# A minibinder on the surface of a plant peroxiredoxin

The starting design was a 69-residue minibinder, a long loop followed by two helices, set against a glutaredoxin-dependent peroxiredoxin from flowering plants. All structures and binding outcomes here were computed, and none was measured.

Target: MATVATAGARALAVPRRAFLATRTKQISFLSTSLKMGFNLLQLRSTAPATARKNLIIRAARIESQGVSLGFRAPHFELPEPLTGKMWKLEDFESYPALLVMFICNHCPFVKHLQKDIVKLSNFYMKKGLAVVAISSNSVATHPQDGPEFMAEEAKLFNYPFPYLYDESQDVARDFGAACTPEFFLFKKDGRRPFQLVYHGQFDDSRPSNNLPVTGRDIRLAIECVLSGQPVSSNQKPSVGCSIKWHPQTVQ

Starting design: QDDDSGGPTLNAYYAWIKDPRRRLRAQKRYVAAMLRRAQSAEGEEQAVLARRYRRFHRQLRRFEREVLQ

Here is the predicted structure of the unmutated complex.
Amino acid sequence: MATVATAGARALAVPRRAFLATRTKQISFLSTSLKMGFNLLQLRSTAPATARKNLIIRAARIESQGVSLGFRAPHFELPEPLTGKMWKLEDFESYPALLVMFICNHCPFVKHLQKDIVKLSNFYMKKGLAVVAISSNSVATHPQDGPEFMAEEAKLFNYPFPYLYDESQDVARDFGAACTPEFFLFKKDGRRPFQLVYHGQFDDSRPSNNLPVTGRDIRLAIECVLSGQPVSSNQKPSVGCSIKWHPQTVQ
Amino acid sequence: QDDDSGGPTLNAYYAWIKDPRRRLRAQKRYVAAMLRRAQSAEGEEQAVLARRYRRFHRQLRRFEREVLQ
Repeated sequence: MATVATAGARALAVPRRAFLATRTKQISFLSTSLKMGFNLLQLRSTAPATARKNLIIRAARIESQGVSLGFRAPHFELPEPLTGKMWKLEDFESYPALLVMFICNHCPFVKHLQKDIVKLSNFYMKKGLAVVAISSNSVATHPQDGPEFMAEEAKLFNYPFPYLYDESQDVARDFGAACTPEFFLFKKDGRRPFQLVYHGQFDDSRPSNNLPVTGRDIRLAIECVLSGQPVSSNQKPSVGCSIKWHPQTVQ
Repeated sequence: QDDDSGGPTLNAYYAWIKDPRRRLRAQKRYVAAMLRRAQSAEGEEQAVLARRYRRFHRQLRRFEREVLQ
């Protein structure tokens, strides 16, 4: 493997004053014919406008995308790095409500809310809310979001919920997740599948503003679900860092 | 466990990948990215990444020998 470290300790240690820029890999297509509009040709043909929007997403904050309320929770089966346990959607079927959160270890928007996410989770899990967190960030570009760091983060902050590793990123795609943090609140009526009832922000607080973290928006939604009341249709999108997709290979 | 830590090995964190060659490739990507990040980082972040890189690199070389002979 060409990336095998050198034998010398100085070769492994980056000089303290040296700061090396990291290259950003570009999206490319591999196959002769992904015959579909899902292939990267479509993305390349709209590149001027899409590329500027994608660059803004990589360089700046983005908002979560609209997903239709009533959307059924996609199935998943993902490892929990802290315990080695595999978790699947079916593990939560006995709960009347499920909160799925897309987060990571490094994002300032996640770190801003982190302690309050834990407090909210501890409170509502005692009241019948199931909670699961998922990180889908590529270790190829963001190794600090990798599974060992995920296990340490969950332990350090005493996450009361499983924190799952979506290495393939298929679960993020199935949910239509775009950013971290992003919140999907589902409800279940008896034997019916989990259906999406809230896909909005935690609250109005941002790392860059003076608003305290309260969880107002998400708390109101959770209270409605747990009390059998309808959730407001006026849902403000989450704001966060883009999910870090795997780099595409050329050819 | 032959590694330095007493915690799970890098290979253990990828145990759900049953095919050894796929598991090795995933680990190689992680270790390579960790080195690159450590080379561009400073201060405490650099120190953390460098220590983990050295540990994981040893574990990766051991697993690679087992997979490739």

The binder's loop laid Y13 and Y14 against target P147, and W16 against target P79, M86 and E167. From helix 1, Y30 covered target V139, P143, G146 and P147, while R29 paired with target E167. Helix 2 brought R52, R55 and F56 to the target patch formed by E148, F149 and E152.

Each step made one or two replacements in the template, meaning the best design up to that point, and was compared with it.

## Helix 2 and the opening loop

Per the model, H57->Q probably impaired recognition of the target severely. This helix 2 histidine had only grazed target V4, yet with glutamine the binder could not be placed reliably. So slight a contact does not explain the loss.

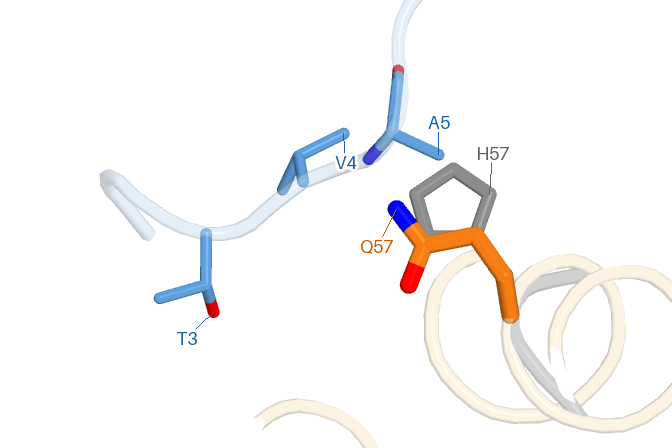
H57->Q overlaid on the template's pose near target T3, V4 and A5, with the old side chain gray, the new one orange and target residues blue. In every panel, a dashed line is a polar contact in that particular model; the text goes by what most predictions agree on, which may be fewer bonds.

The predicted affinity of the W16->H variant was much lower than the template's. The loop tryptophan had spanned target P79, M86 and E167, and the variant found no convincing position. Histidine offers less nonpolar surface, perhaps too little to hold the loop down in this particular template.

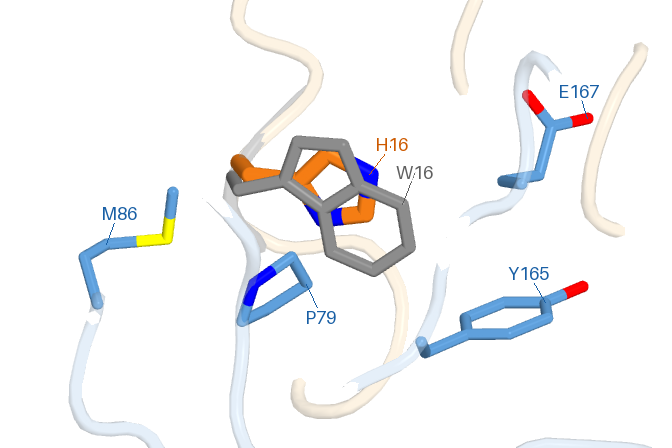
W16->H overlaid on the template's pose, with target P79, M86, Y165 and E167.

In terms of modelled binding, Y53->F was a long way backward. The tyrosine, on helix 2, had merely brushed target V4, but removing its hydroxyl left the docking uncertain. Its contacts with the target offered no clear reason.

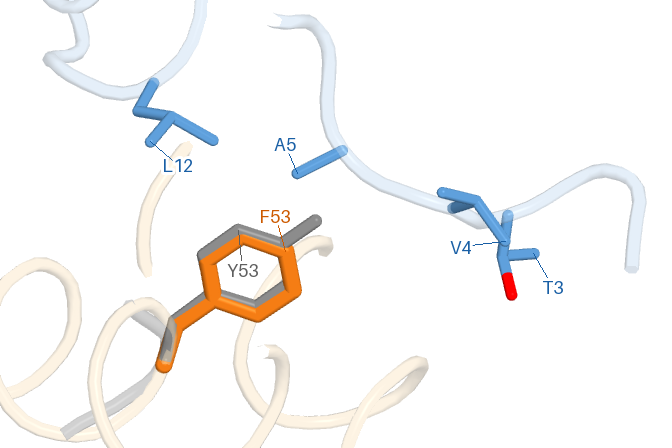
Y53->F overlaid on the template's pose, with target T3, V4, A5 and L12.

For the binder carrying L49->M, predicted association was strongly disfavored relative to the template. The helix 2 leucine had rested against target F149, and the variant had no dependable placement. A branched side chain may have suited that ring better than flexible methionine.

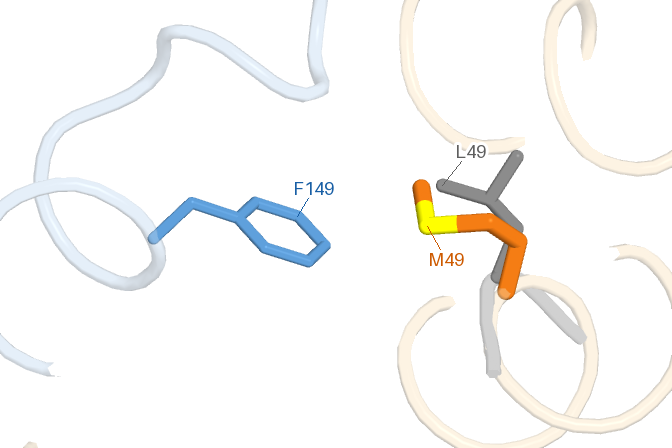
L49->M overlaid on the template's pose beside target F149.

## Helix 1 and the connecting loop

The variant with K28->R and Y30->N was judged a far worse binder by the model. On helix 1, K28 had touched target M1, while Y30 had covered the surface around target P143 and P147 and hydrogen-bonded to the P143 backbone. No trustworthy complex emerged for the pair. Aromatic rings sit well against prolines, so exchanging one for a small amide is a plausible cause, although the two replacements were not separated.

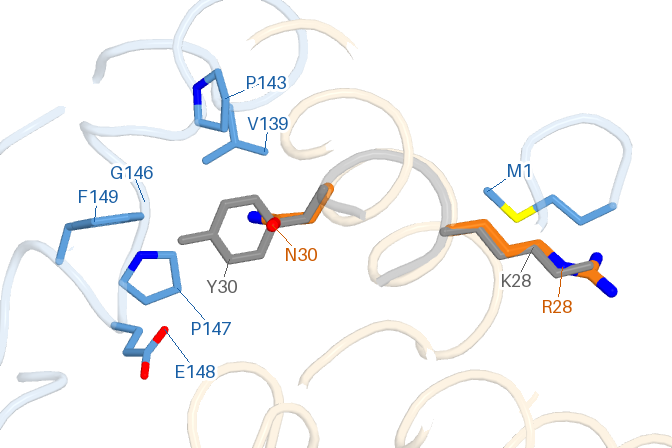
K28->R and Y30->N overlaid on the template's pose, with target M1, V139, P143, G146 and P147.

According to the model, E42->M probably did great harm to recognition. In the loop between the binder's helices, the glutamate had lightly touched target R16, R17 and F19; with methionine, the binder's position was unresolved. Losing a negative charge near two arginines might have mattered, but such faint contacts are thin evidence.

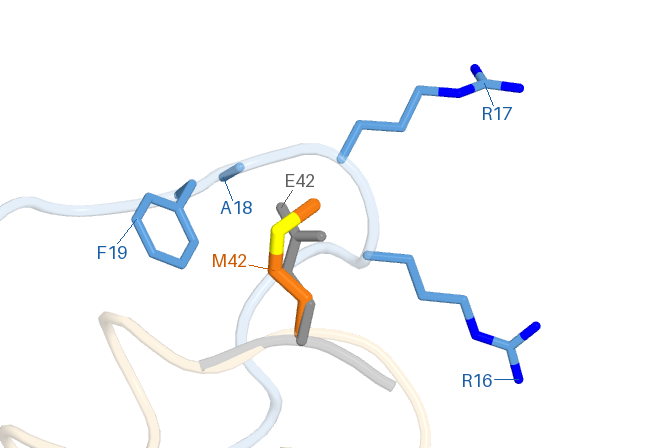
E42->M overlaid on the template's pose, with target R16, R17 and F19.

Seemingly, the R36->S variant had about the same predicted affinity as the template, and it was not kept. The helix 1 arginine had hydrogen-bonded to the backbone of target A140, whereas serine made no lasting contact. The binder moved, and its L49 left target F149. Both contacts appeared dispensable in that arrangement, so the earlier L49->M result may have reflected more than a lost contact.

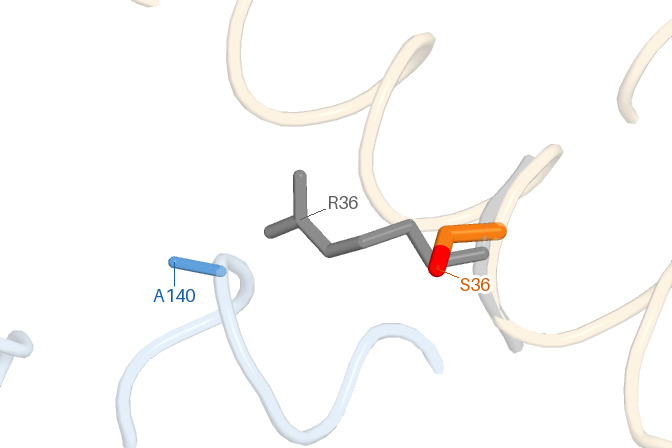
R36->S beside target A140.

For computed binding, S40->A was a major setback. This helix 1 serine had no persistent partner on the target, yet the alanine variant could not be docked with any certainty. The contacts leave this unexplained.

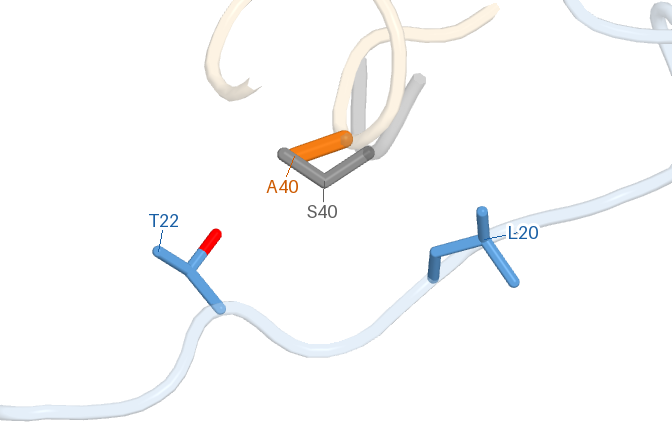
S40->A overlaid on the template's pose, with target L20 and T22.

## Around target P147 and E148, and along helix 2

With R52->Y and F56->A together, association was heavily disfavored in the prediction. Binder R52 had formed salt bridges with target E148 and E152 and lain against F149, while binder F56 had leaned on target E148. The variant had no reliable binding position. It gave up both a complementary charge and a large ring on helix 2, and either could have been responsible.

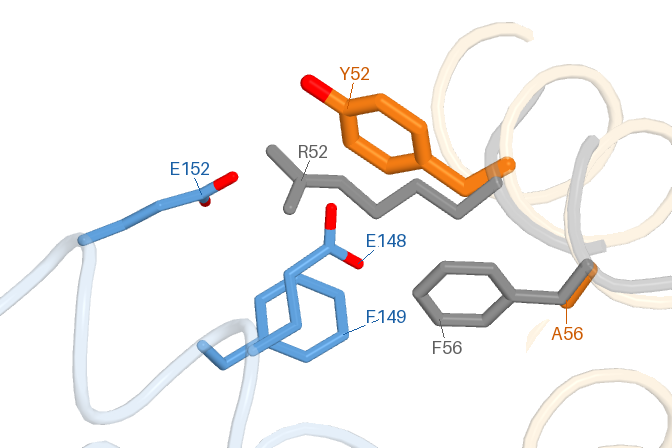
R52->Y and F56->A overlaid on the template's pose, with target E148, F149 and E152.

Set against the template, the R55->H variant was predicted to bind far worse. The helix 2 arginine had made a salt bridge with target E148, and with histidine the complex was poorly defined. Histidine is shorter and mostly neutral, which suggests that this acidic patch needed a positive charge with reach.

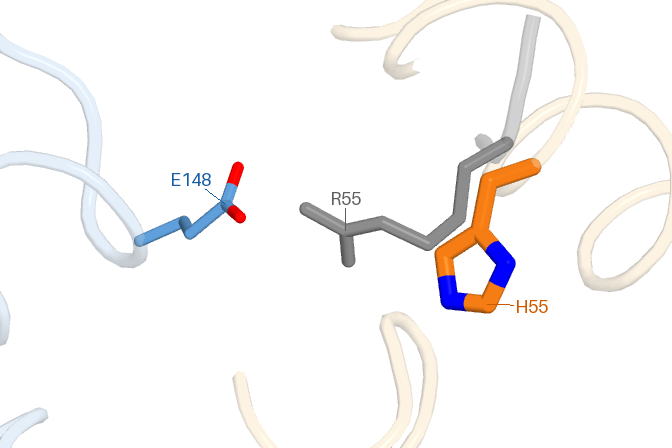
R55->H beside target E148.

Per the model, Y30->K with S40->F probably weakened recognition greatly. Of these helix 1 residues, only Y30 had engaged the target, across V139, P143, G146 and P147, and the variant settled nowhere convincingly. Both designs lacking that ring thus fared badly. Each carried a second replacement, however, and binder position 40 had already proved sensitive by itself.

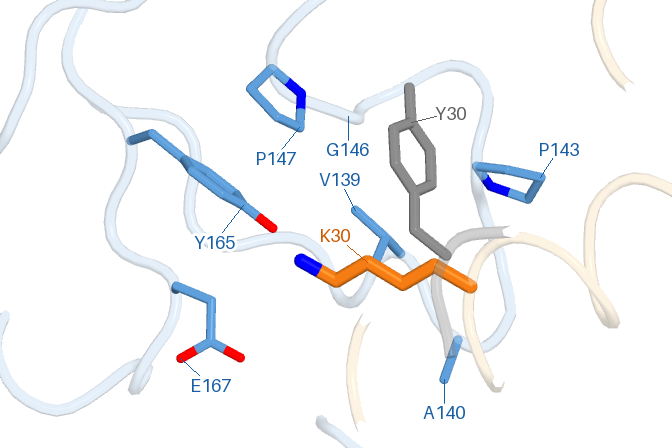
Y30->K overlaid on the template's pose, with target V139, P143, G146 and P147.

The computed affinity of the variant with Q46->I and Y53->I was lower than the template's. The binder adopted a different orientation, in which helix 2 position 46 exchanged a glancing contact with target A13 for packing against target L20. Binder position 53 lost its light touch on target V4. The new hydrophobic contact apparently did not make up for the other changes, and the starting design remained the template.

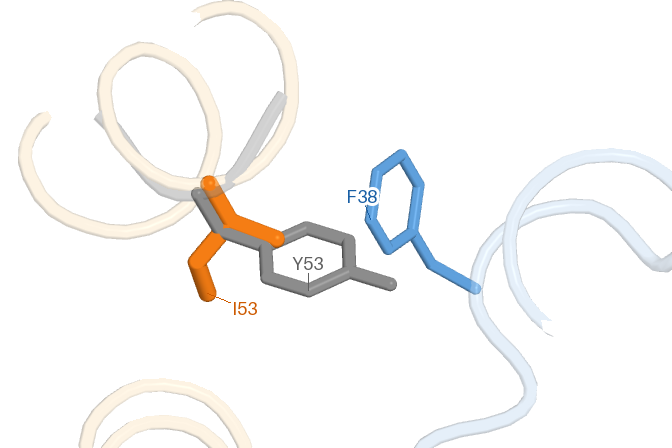
Y53->I near target F38, with the old binder overlaid on the new pose.

## The loop by target P81 and the end of helix 2

In terms of predicted binding, P8->R was an improvement, and the variant became the template. The proline, in the binder's opening loop, had made no sustained contact. Arginine hydrogen-bonded to the backbone of target P81 as the binder adjusted its position. Its long, hydrogen-donating side chain probably supplied an extra anchor, though removing proline may also have freed the loop.

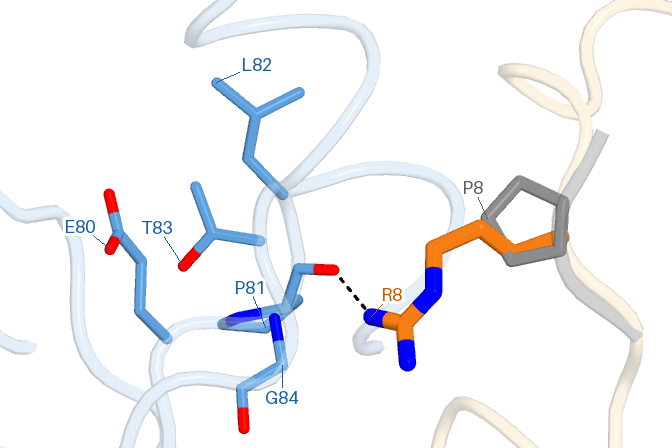
P8->R near target E80, P81, L82, T83 and G84, with the old binder overlaid on the new pose.

For the binder carrying R65->K, modelled association was on par with the template, which stayed unchanged. The binder moved somewhat, but neither side chain held on to the target from this spot late in helix 2. Swapping one positive residue for another there presumably altered little.

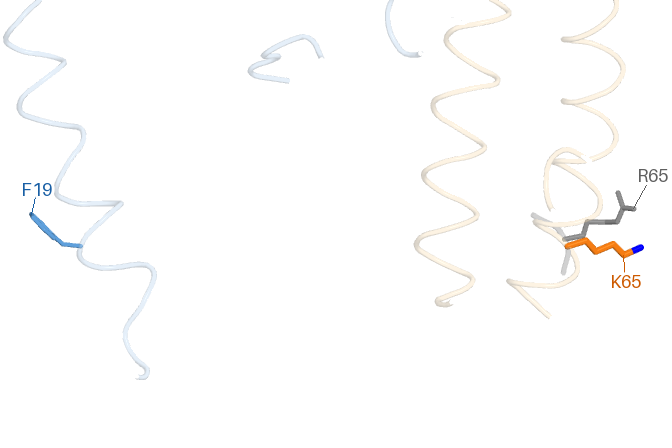
R65->K with target F19.

The L68->E variant's predicted binding was judged about equivalent, and it too was left behind. Despite some repositioning, neither leucine nor glutamate had a regular partner on the target. The tip of helix 2 seemed peripheral enough to accept a negative charge.

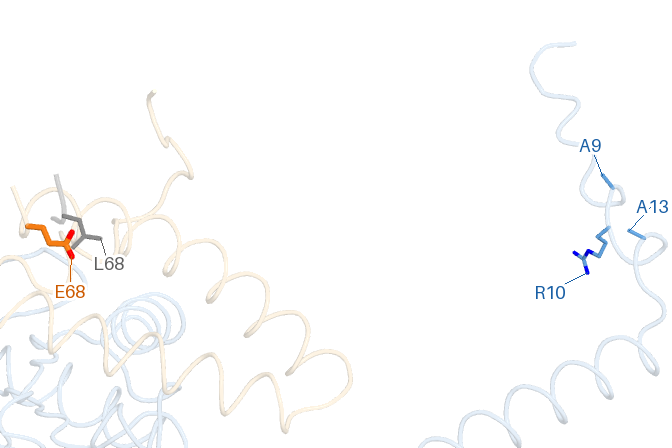
L68->E with target A9, R10 and A13.

## The surface from target P143 to E167

By the model's account, R37->W probably enhanced recognition, and it joined R8 in the template. The helix 1 arginine had lain against target P143 and hydrogen-bonded to Q144. Tryptophan lost that bond but contacted both residues and reached target F149, its broad ring plausibly suiting the proline and phenylalanine. As the binder resettled, its Y14 gained a hydrogen bond to target Y165 and its R22 a salt bridge with target E167. Binder R52 lost its packing against target E148.

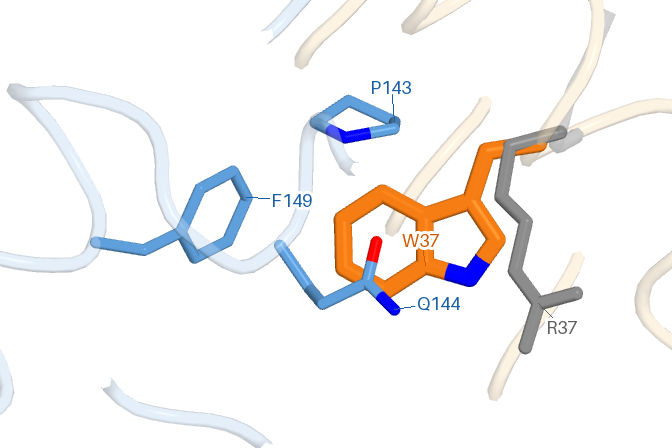
R37->W with target P143, Q144 and F149, the old binder overlaid on the new pose.

Seemingly, the variant with W16->H and A33->G had higher predicted affinity than the template, and both replacements were kept. In the binder's loop, histidine retained target P79 and M86 but let go of E167. On helix 1, alanine had pressed against target A140 and P143, whereas glycine only skimmed them and V139. The binder shifted, bringing its Y14, I17 and A26 against target E167.

The smaller residues may have made room for that fit. Because W16->H alone had done badly in the starting design, its effect probably depended on G33, on the inherited R8 and W37, or on some combination. Neither new replacement can take the credit alone.

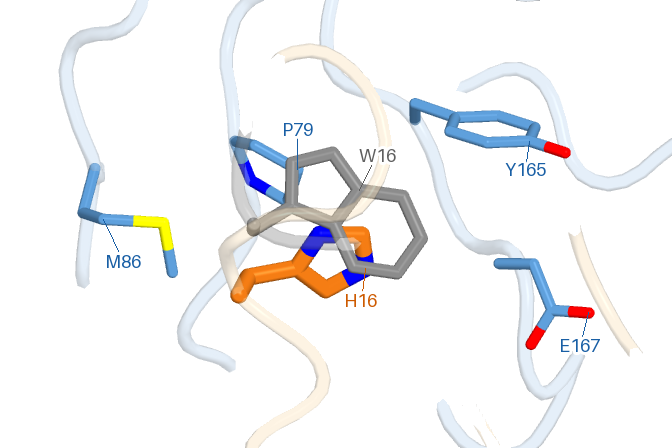
W16->H with target P79, M86, Y165 and E167.

## The interface as a whole

The best design carried P8->R, W16->H, A33->G and R37->W. It was predicted to bind far better than the starting design, with a confidently modelled interface.

Final design: QDDDSGGRTLNAYYAHIKDPRRRLRAQKRYVAGMLRWAQSAEGEEQAVLARRYRRFHRQLRRFEREVLQ

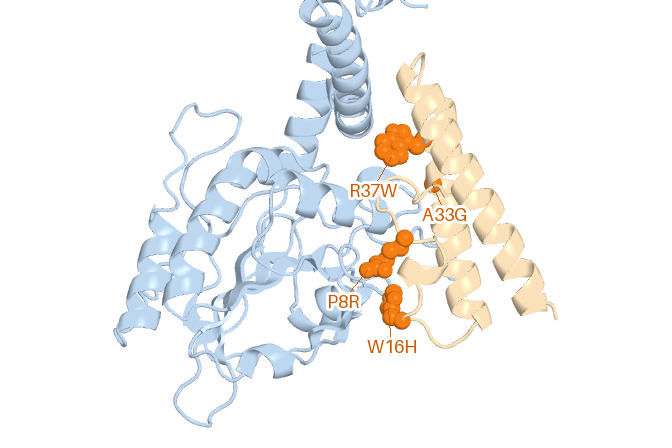
The whole final complex, with the target pale blue, the binder pale orange and the side chains that differ from the start as orange spheres.

The predictions favored aromatic side chains over the target's prolines and F149. Binder Y13, Y14 and Y30 gathered around target P147, while binder W37 and the nonpolar M34 covered target P143 and F149. Long positive side chains suited the neighboring acids, with binder R52 and R55 at target E148, R52 also at target E152, and binder R22 and R29 at target E167. In the binder's loop, the model favored a long hydrogen-bond donor at position 8, reaching the backbone of target P81, and a ring at position 16 against target P79 and M86. Smaller residues at binder positions 16 and 33 were favored as a pair, with R8 and W37 already present.

The predictions argued against removing the binder's charge at R55 and, less directly, against giving up Y30 or the R52 and F56 pair. In the starting design they also disfavored the replacements tried at S40, E42, L49, Y53 and H57, most of which hardly met the target, so sparse contact was no assurance that a position could be changed freely.